Researcher: The target is a peptidase S9 prolyl oligopeptidase catalytic domain-containing protein from Pentapetalae.

Target sequence: MAMQECTAWFAASADTRYSVVVPIIGVQGFRWAIDHDKWQGRVDSIKPVFEEARIDLGKSAIDKEVVDKVWDRIAPGLASQFDSPYTIPIIVPRPLLILNGKEDPRCPLPGLEVPVSRAYKAYEEAHCLDNFKLIAQPGIGHQMTPLMVKEASDWIDRFLK

Starting minibinder: PHIFRLPGGILVAPDDSGIEAILAEVLAFLSGIINFVRSLAPSRSAARRARRRRIIDELSEREREIEEGVERGDYTKLQEFLARF

In silico complex, binder last:
Amino acid sequence: MAMQECTAWFAASADTRYSVVVPIIGVQGFRWAIDHDKWQGRVDSIKPVFEEARIDLGKSAIDKEVVDKVWDRIAPGLASQFDSPYTIPIIVPRPLLILNGKEDPRCPLPGLEVPVSRAYKAYEEAHCLDNFKLIAQPGIGHQMTPLMVKEASDWIDRFLK
Amino acid sequence: PHIFRLPGGILVAPDDSGIEAILAEVLAFLSGIINFVRSLAPSRSAARRARRRRIIDELSEREREIEEGVERGDYTKLQEFLARF
């Protein structure tokens, strides 16, 4: 389910008590995914809900209109003010390491362009670019890898000292 | 410092009080789904009404289990929910 993998991202954006933040295979662009027809994996996690919504809307299949309505009702603002372009940059200046697979079809790298660009700018303006990093592991889809685990461990060790 | 190891990443906090924020996110999401299914137009189909009731009942039970567990310091159900996907 998309929300479970997004927990580190959303918790850190909503709560300054989290001092080091390492989202793993969870950061994505929800609006980007809807607009580019990359929503299918998230639908599958709670598909019965989307099917009831499809029927209520009189649709023959789950399409982007169904998906957009369901997300808007279940999690208002998920694809707008709480989406990654707005919520990732506000983690500044806290150490943030984003770990994704470069080929992840559930978190497509093009959908990260805006949030990463905005975060880079925020951390640069706060004079703490060393606190922000994205690793999009080449050849890796939607999976946690030993490289990601090691990078996360090293990041935490660096900033807890 | 406390290290929260989640399916979707790692968070560091000064203590485990941050679990309350994670709990709040999970409960808000579950409640959002329940409320959405309840808001759908009434159906004349008994099968559709039954499916909607099952969705609501299952999620309500999951919500209760998570909340009651956390109240007594048992995070098993919250962790199971977070790790399932």

Modeller: Every structure and outcome here is a computed prediction, not a laboratory measurement.

Researcher: Does Ser39Tyr/Arg48Phe weaken or strengthen binding?

Modeller: It greatly weakens predicted binding. In the starting design, our baseline, Ser39 hydrogen-bonds to target Arg73 and Arg48 rests against target Ile55. With aromatic rings replacing both polar side chains, no reliable pose emerges, and either change could be responsible.

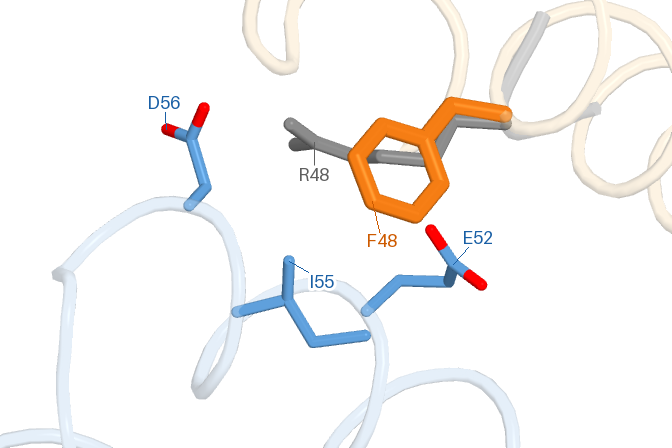
Arg48Phe beside target Glu52, Ile55 and Asp56, with the old side chain gray, the new orange and target residues blue. Throughout, dashed lines are the polar contacts of just the one model drawn; the text follows the consensus of the predictions, so the two can differ.

Researcher: Would Pro1Ala/Phe36Trp bind any differently from the baseline?

Modeller: Yes, far more weakly in the prediction, with no dependable placement. Pro1 only grazes target Leu160, whereas Phe36, on the first helix, nestles among target Val49, Ala53, Val70, Arg73 and Ile74. Tryptophan may be too large there, though its effect isn't isolated.

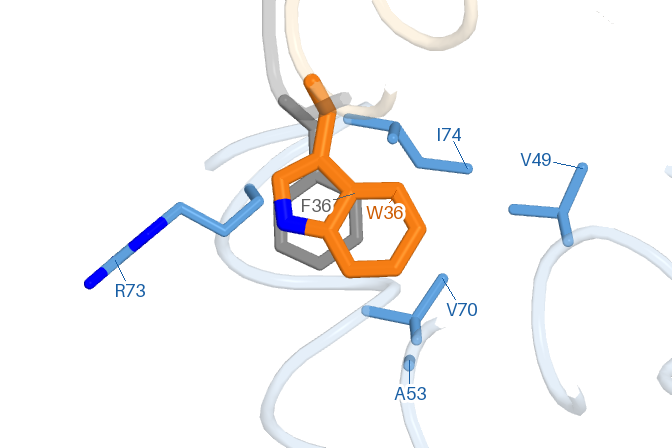
Phe36Trp with target Val49, Ala53, Val70, Arg73 and Ile74.

Researcher: Is binding worse or better with Arg52Gln?

Modeller: Neither; predicted binding is about unchanged. On the second helix, glutamine trades a salt bridge to target Glu52 for a hydrogen bond and still packs against it. Binder Arg48 also gains a bond to that glutamate's backbone. The charge seems dispensable, and the baseline stays.

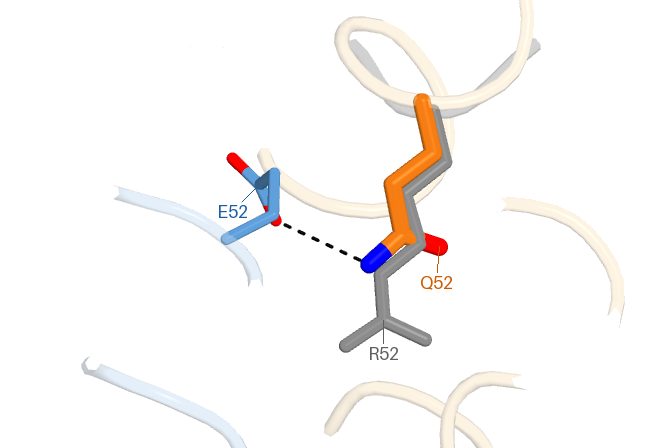
Arg52Gln beside target Glu52.

Researcher: Would swapping the baseline for Gly8Pro improve our hit?

Modeller: Yes, a predicted improvement, and it becomes the baseline. Gly8, in the loop between the binder's strands, makes a backbone hydrogen bond with target Ile24; proline merely brushes Pro23, Ile24 and Gly26. The pose shifts, and binder Arg84 gains a backbone hydrogen bond to target Ser45. Proline's rigidity may favor this new arrangement.

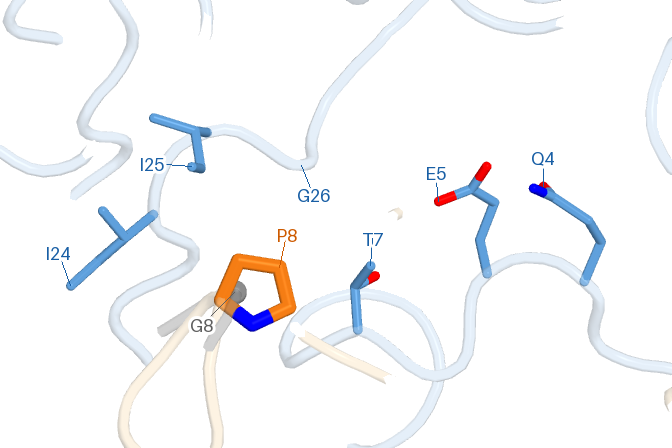
Gly8Pro near target Ile24, Ile25 and Gly26.

Researcher: Evaluate Ile3Val/Phe36Trp against the baseline.

Modeller: It probably underperforms by a wide margin. Position 3 has no lasting contact either way. Trp36 loses target Val70 and Ile74, and nearby binder Ala41 loses its backbone bond to target Asp56. That again suggests the larger ring fits poorly.

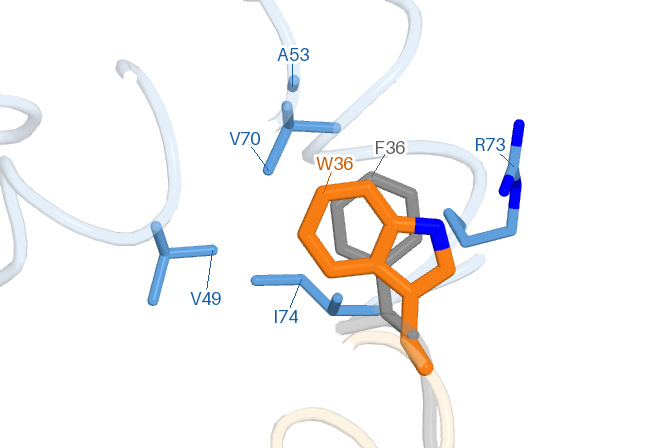
Phe36Trp among target Val49, Ala53, Val70, Arg73 and Ile74.

Researcher: Leu11Ile: keep or toss, binding-wise?

Modeller: Either; predicted binding is essentially unaffected, so Leu11 stays. On the second strand, leucine makes no persistent contact, while isoleucine pairs its backbone with target Val22 and touches Ile24. Added contacts need not mean a better design.

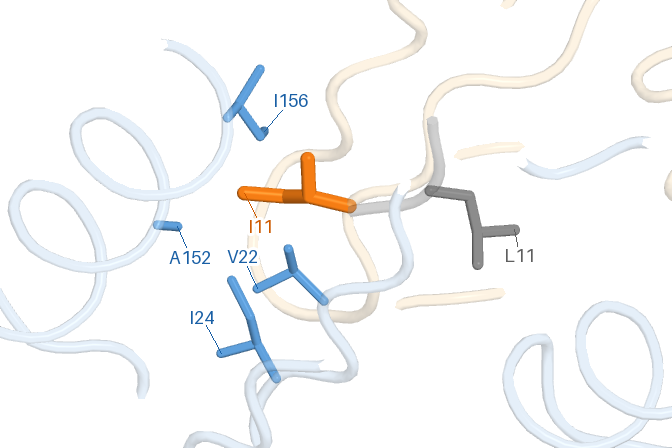
Leu11Ile near target Val22 and Ile24, with the old binder laid onto the new pose.

Researcher: Does Phe4Val weaken or strengthen binding?

Modeller: Neither; it's predicted to hold steady. This first-strand position touches target Tyr18 in the starting design, but in the baseline neither residue engages the target consistently, which may explain the tolerance. Phe4 stays.

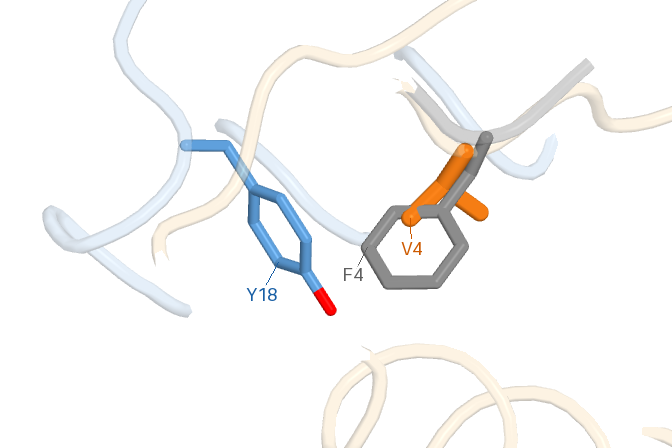
Phe4Val near target Tyr18.

Researcher: Would Glu25Ser/Arg52Ile bind any differently?

Modeller: Yes, more strongly as modelled, and both changes enter the baseline. Glu25 has no stable contact, and serine just skims target Thr7 and Ala8. Ile52 gives up the salt bridge but still packs against target Glu52. Binder Arg48 now forms salt bridges with target Glu52 and Asp56, although binder Phe85 loses a backbone bond to target Arg42. Removing a competing arginine may free Arg48, but neither change alone can take the credit.

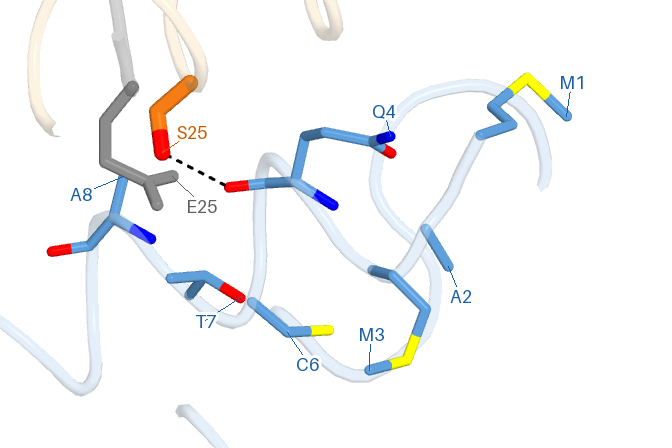
Glu25Ser near target Thr7 and Ala8.

Researcher: Is binding worse or better with Pro7Ala/Leu40Ile?

Modeller: Worse, in the prediction. Alanine loses the loop proline's contact with target Trp9. Ile40 keeps target Glu52 and Asp56 but misses Ala53. The pose shifts, and binder Arg5 and Gly9 lose their hydrogen bonds to the backbone of target Ile24. Either change could be the cause.

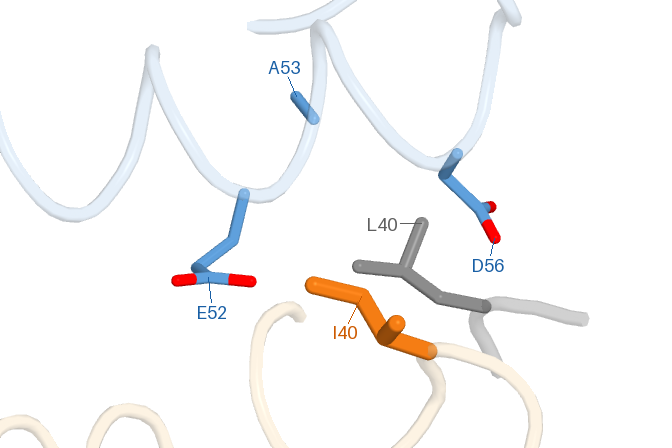
Leu40Ile beside target Glu52, Ala53 and Asp56.

Researcher: Would swapping in Val37Arg improve our hit?

Modeller: No, it's a large predicted setback, leaving no credible pose. Val37 sits on the first helix against target Val49, and a long, charged side chain probably suits that close, nonpolar contact badly.

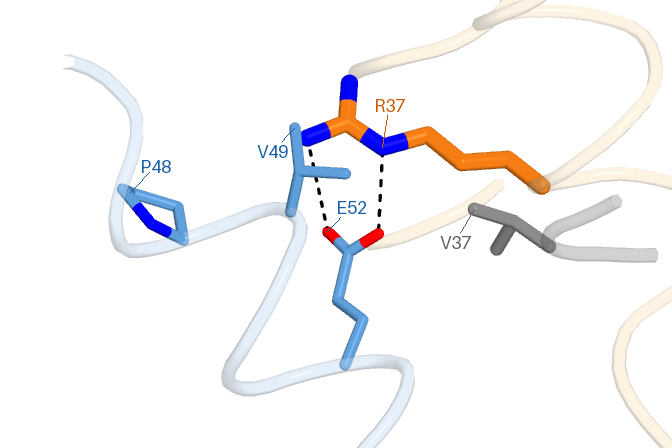
Val37Arg near target Pro48, Val49 and Glu52.

Researcher: Evaluate Asp15Tyr/Leu40Tyr against the baseline.

Modeller: It probably underperforms badly. Position 15 loses a faint contact with target Arg17. Tyr40 touches target Glu52, Ala53 and Asp56 just as leucine does, yet the binder sits differently. These local contacts don't explain the drop.

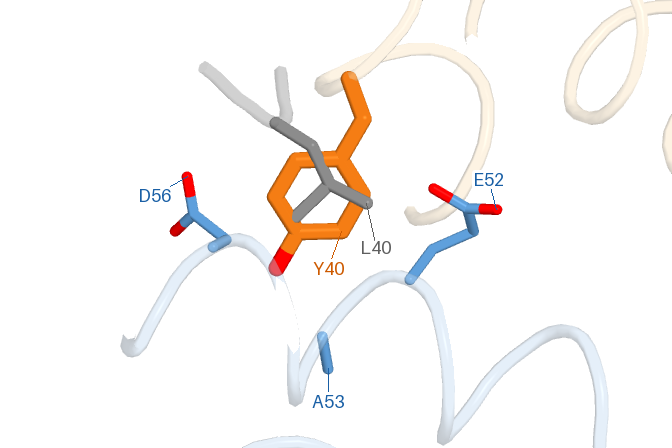
Leu40Tyr with target Glu52, Ala53 and Asp56.

Researcher: Arg48Lys/Arg51Trp: keep or toss?

Modeller: Toss; predicted binding worsens sharply, with no trustworthy pose. Both arginines form salt bridges with target Glu52, and Arg48 also reaches Asp56. Lysine keeps the charge but has less scope for hydrogen bonding, while tryptophan is neutral and bulky. Together they plausibly disrupt this charged network.

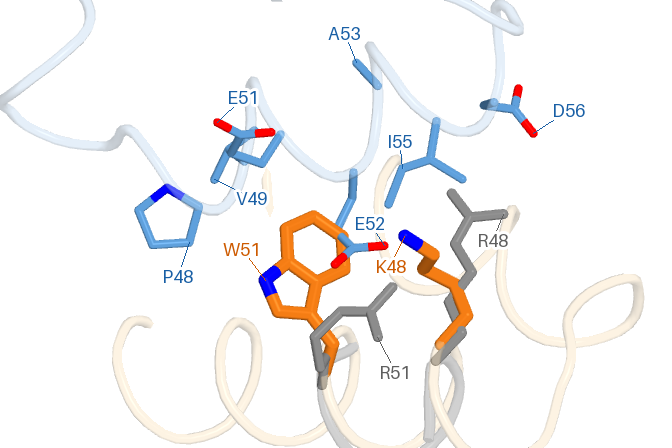
Arg48Lys/Arg51Trp near target Glu52, Ile55 and Asp56, with the variant laid onto the earlier design's pose.

Researcher: Does Phe29Leu weaken or strengthen binding?

Modeller: It weakens predicted binding. Phe29, on the first helix, lies against target Trp71 and Ile74, whereas leucine contacts Cys6, Trp9 and Phe10 instead. Binder Arg5 also loses its bond to target Ile24. The broad, flat ring seems to hold that hydrophobic patch better.

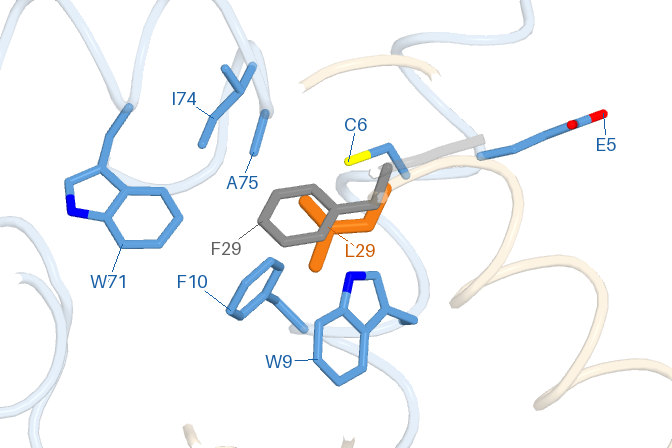
Phe29Leu with target Cys6, Trp9, Phe10, Trp71 and Ile74.

Researcher: Would Ile33Tyr bind any differently?

Modeller: Yes, it's expected to bind much more weakly. Ile33 fits against target Val49 and Ile74. Tyrosine adds Ile46, Phe50 and Val70 and hydrogen-bonds to Trp71, but the pose shifts, and binder Arg5, Leu6 and Pro7 lose their partners. Accommodating the ring may cost more than it gains.

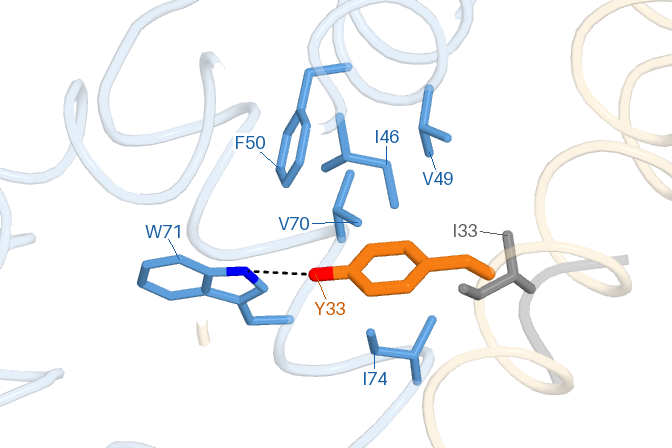
Ile33Tyr among target Ile46, Val49, Phe50, Val70, Trp71 and Ile74.

Researcher: Is binding worse or better with Phe36Arg/Arg72Asn?

Modeller: Far worse as computed, and no pose is convincing. Binder Arg72 has no regular target contact, so the likelier cause is putting a positive charge into Phe36's largely hydrophobic site, beside target Arg73.

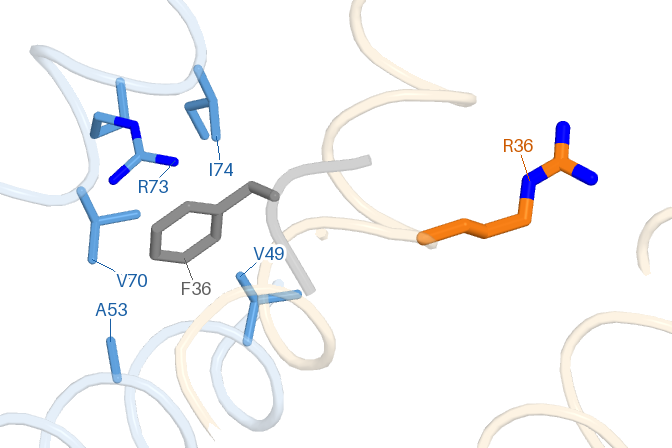
Phe36Arg near target Val49, Val70, Arg73 and Ile74, with the variant laid onto the earlier design's pose.

Researcher: Would swapping in Gly32His/Ile33Phe improve our hit?

Modeller: No, it's a major predicted setback. Gly32 scarcely meets target Ile74, while histidine presses against Ile74 and Pro76. Phe33 adds target Ile46 to isoleucine's contacts. Again the pose shifts and binder Arg5, Leu6 and Pro7 let go, suggesting excess bulk on this helix face.

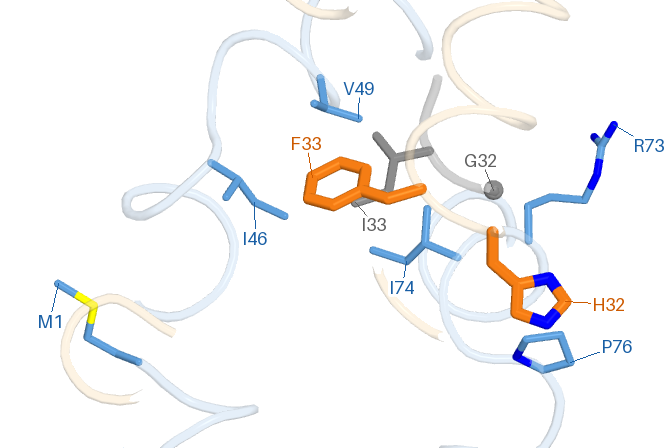
Gly32His/Ile33Phe near target Ile46, Val49, Ile74 and Pro76.

Researcher: Evaluate Pro8Gly against the baseline.

Modeller: It probably underperforms by a long way. Glycine replaces proline's light contacts with the original backbone bond to target Ile24. The pose shifts, and starting contacts such as binder Phe4 with target Tyr18 return, while those of binder Arg5 and Pro7 vanish. This supports the idea that proline matters through loop shape.

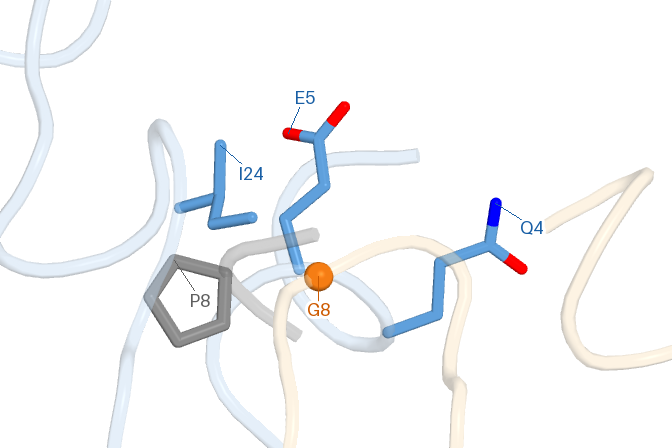
Pro8Gly near target Gln4, Glu5 and Ile24, with the old binder laid onto the new pose.

Researcher: Arg5Ile/Phe29Leu: keep or toss?

Modeller: Toss; predicted binding worsens. Isoleucine's side chain cannot make Arg5's hydrogen bond to the backbone of target Ile24. Leu29 again leaves target Trp71 and Ile74, this time for Met3, and the pose shifts. Phe29Leu is unfavorable alone, so the cost of Arg5Ile remains unclear.

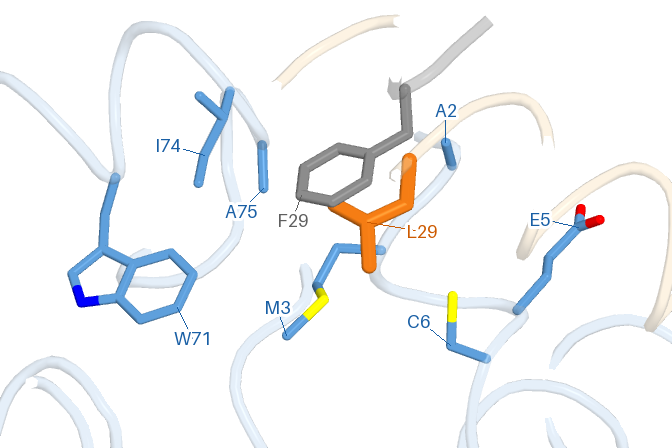
Phe29Leu near target Met3, Trp71 and Ile74.

Researcher: Which design is best overall?

Modeller: The one carrying Gly8Pro/Glu25Ser/Arg52Ile, which has a confidently modelled interface and is predicted to bind far better than the start.

Final sequence: PHIFRLPPGILVAPDDSGIEAILASVLAFLSGIINFVRSLAPSRSAARRARIRRIIDELSEREREIEEGVERGDYTKLQEFLARF

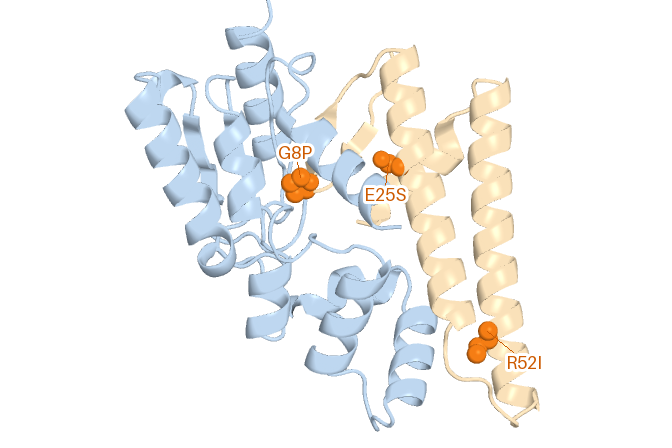
The final complex, with the target pale blue, the binder pale orange and side chains that differ from the start as orange spheres.

Researcher: What does this target want from a binder?

Modeller: The predictions favor a closely fitted hydrophobic helix face: binder Phe29 and Phe36 as aromatics, with aliphatic Ile33 and Val37, covering target Val49, Val70, Trp71 and Ile74. Beside it, they favor binder Leu40 for packing, Ser39 for bonding to target Arg73, and arginines at 48 and 51 facing the target's acidic Glu52 and Asp56, though these appear only in paired changes. Binder position 52 needs no charge.

They also favor a rigid Pro8, with binder Pro7 against target Trp9 and binder Arg5 and Gly9 bonded to the backbone of target Ile24. They disfavor extra bulk or charge on the hydrophobic face, leucine at 29, and glycine at 8, even when a change adds local contacts.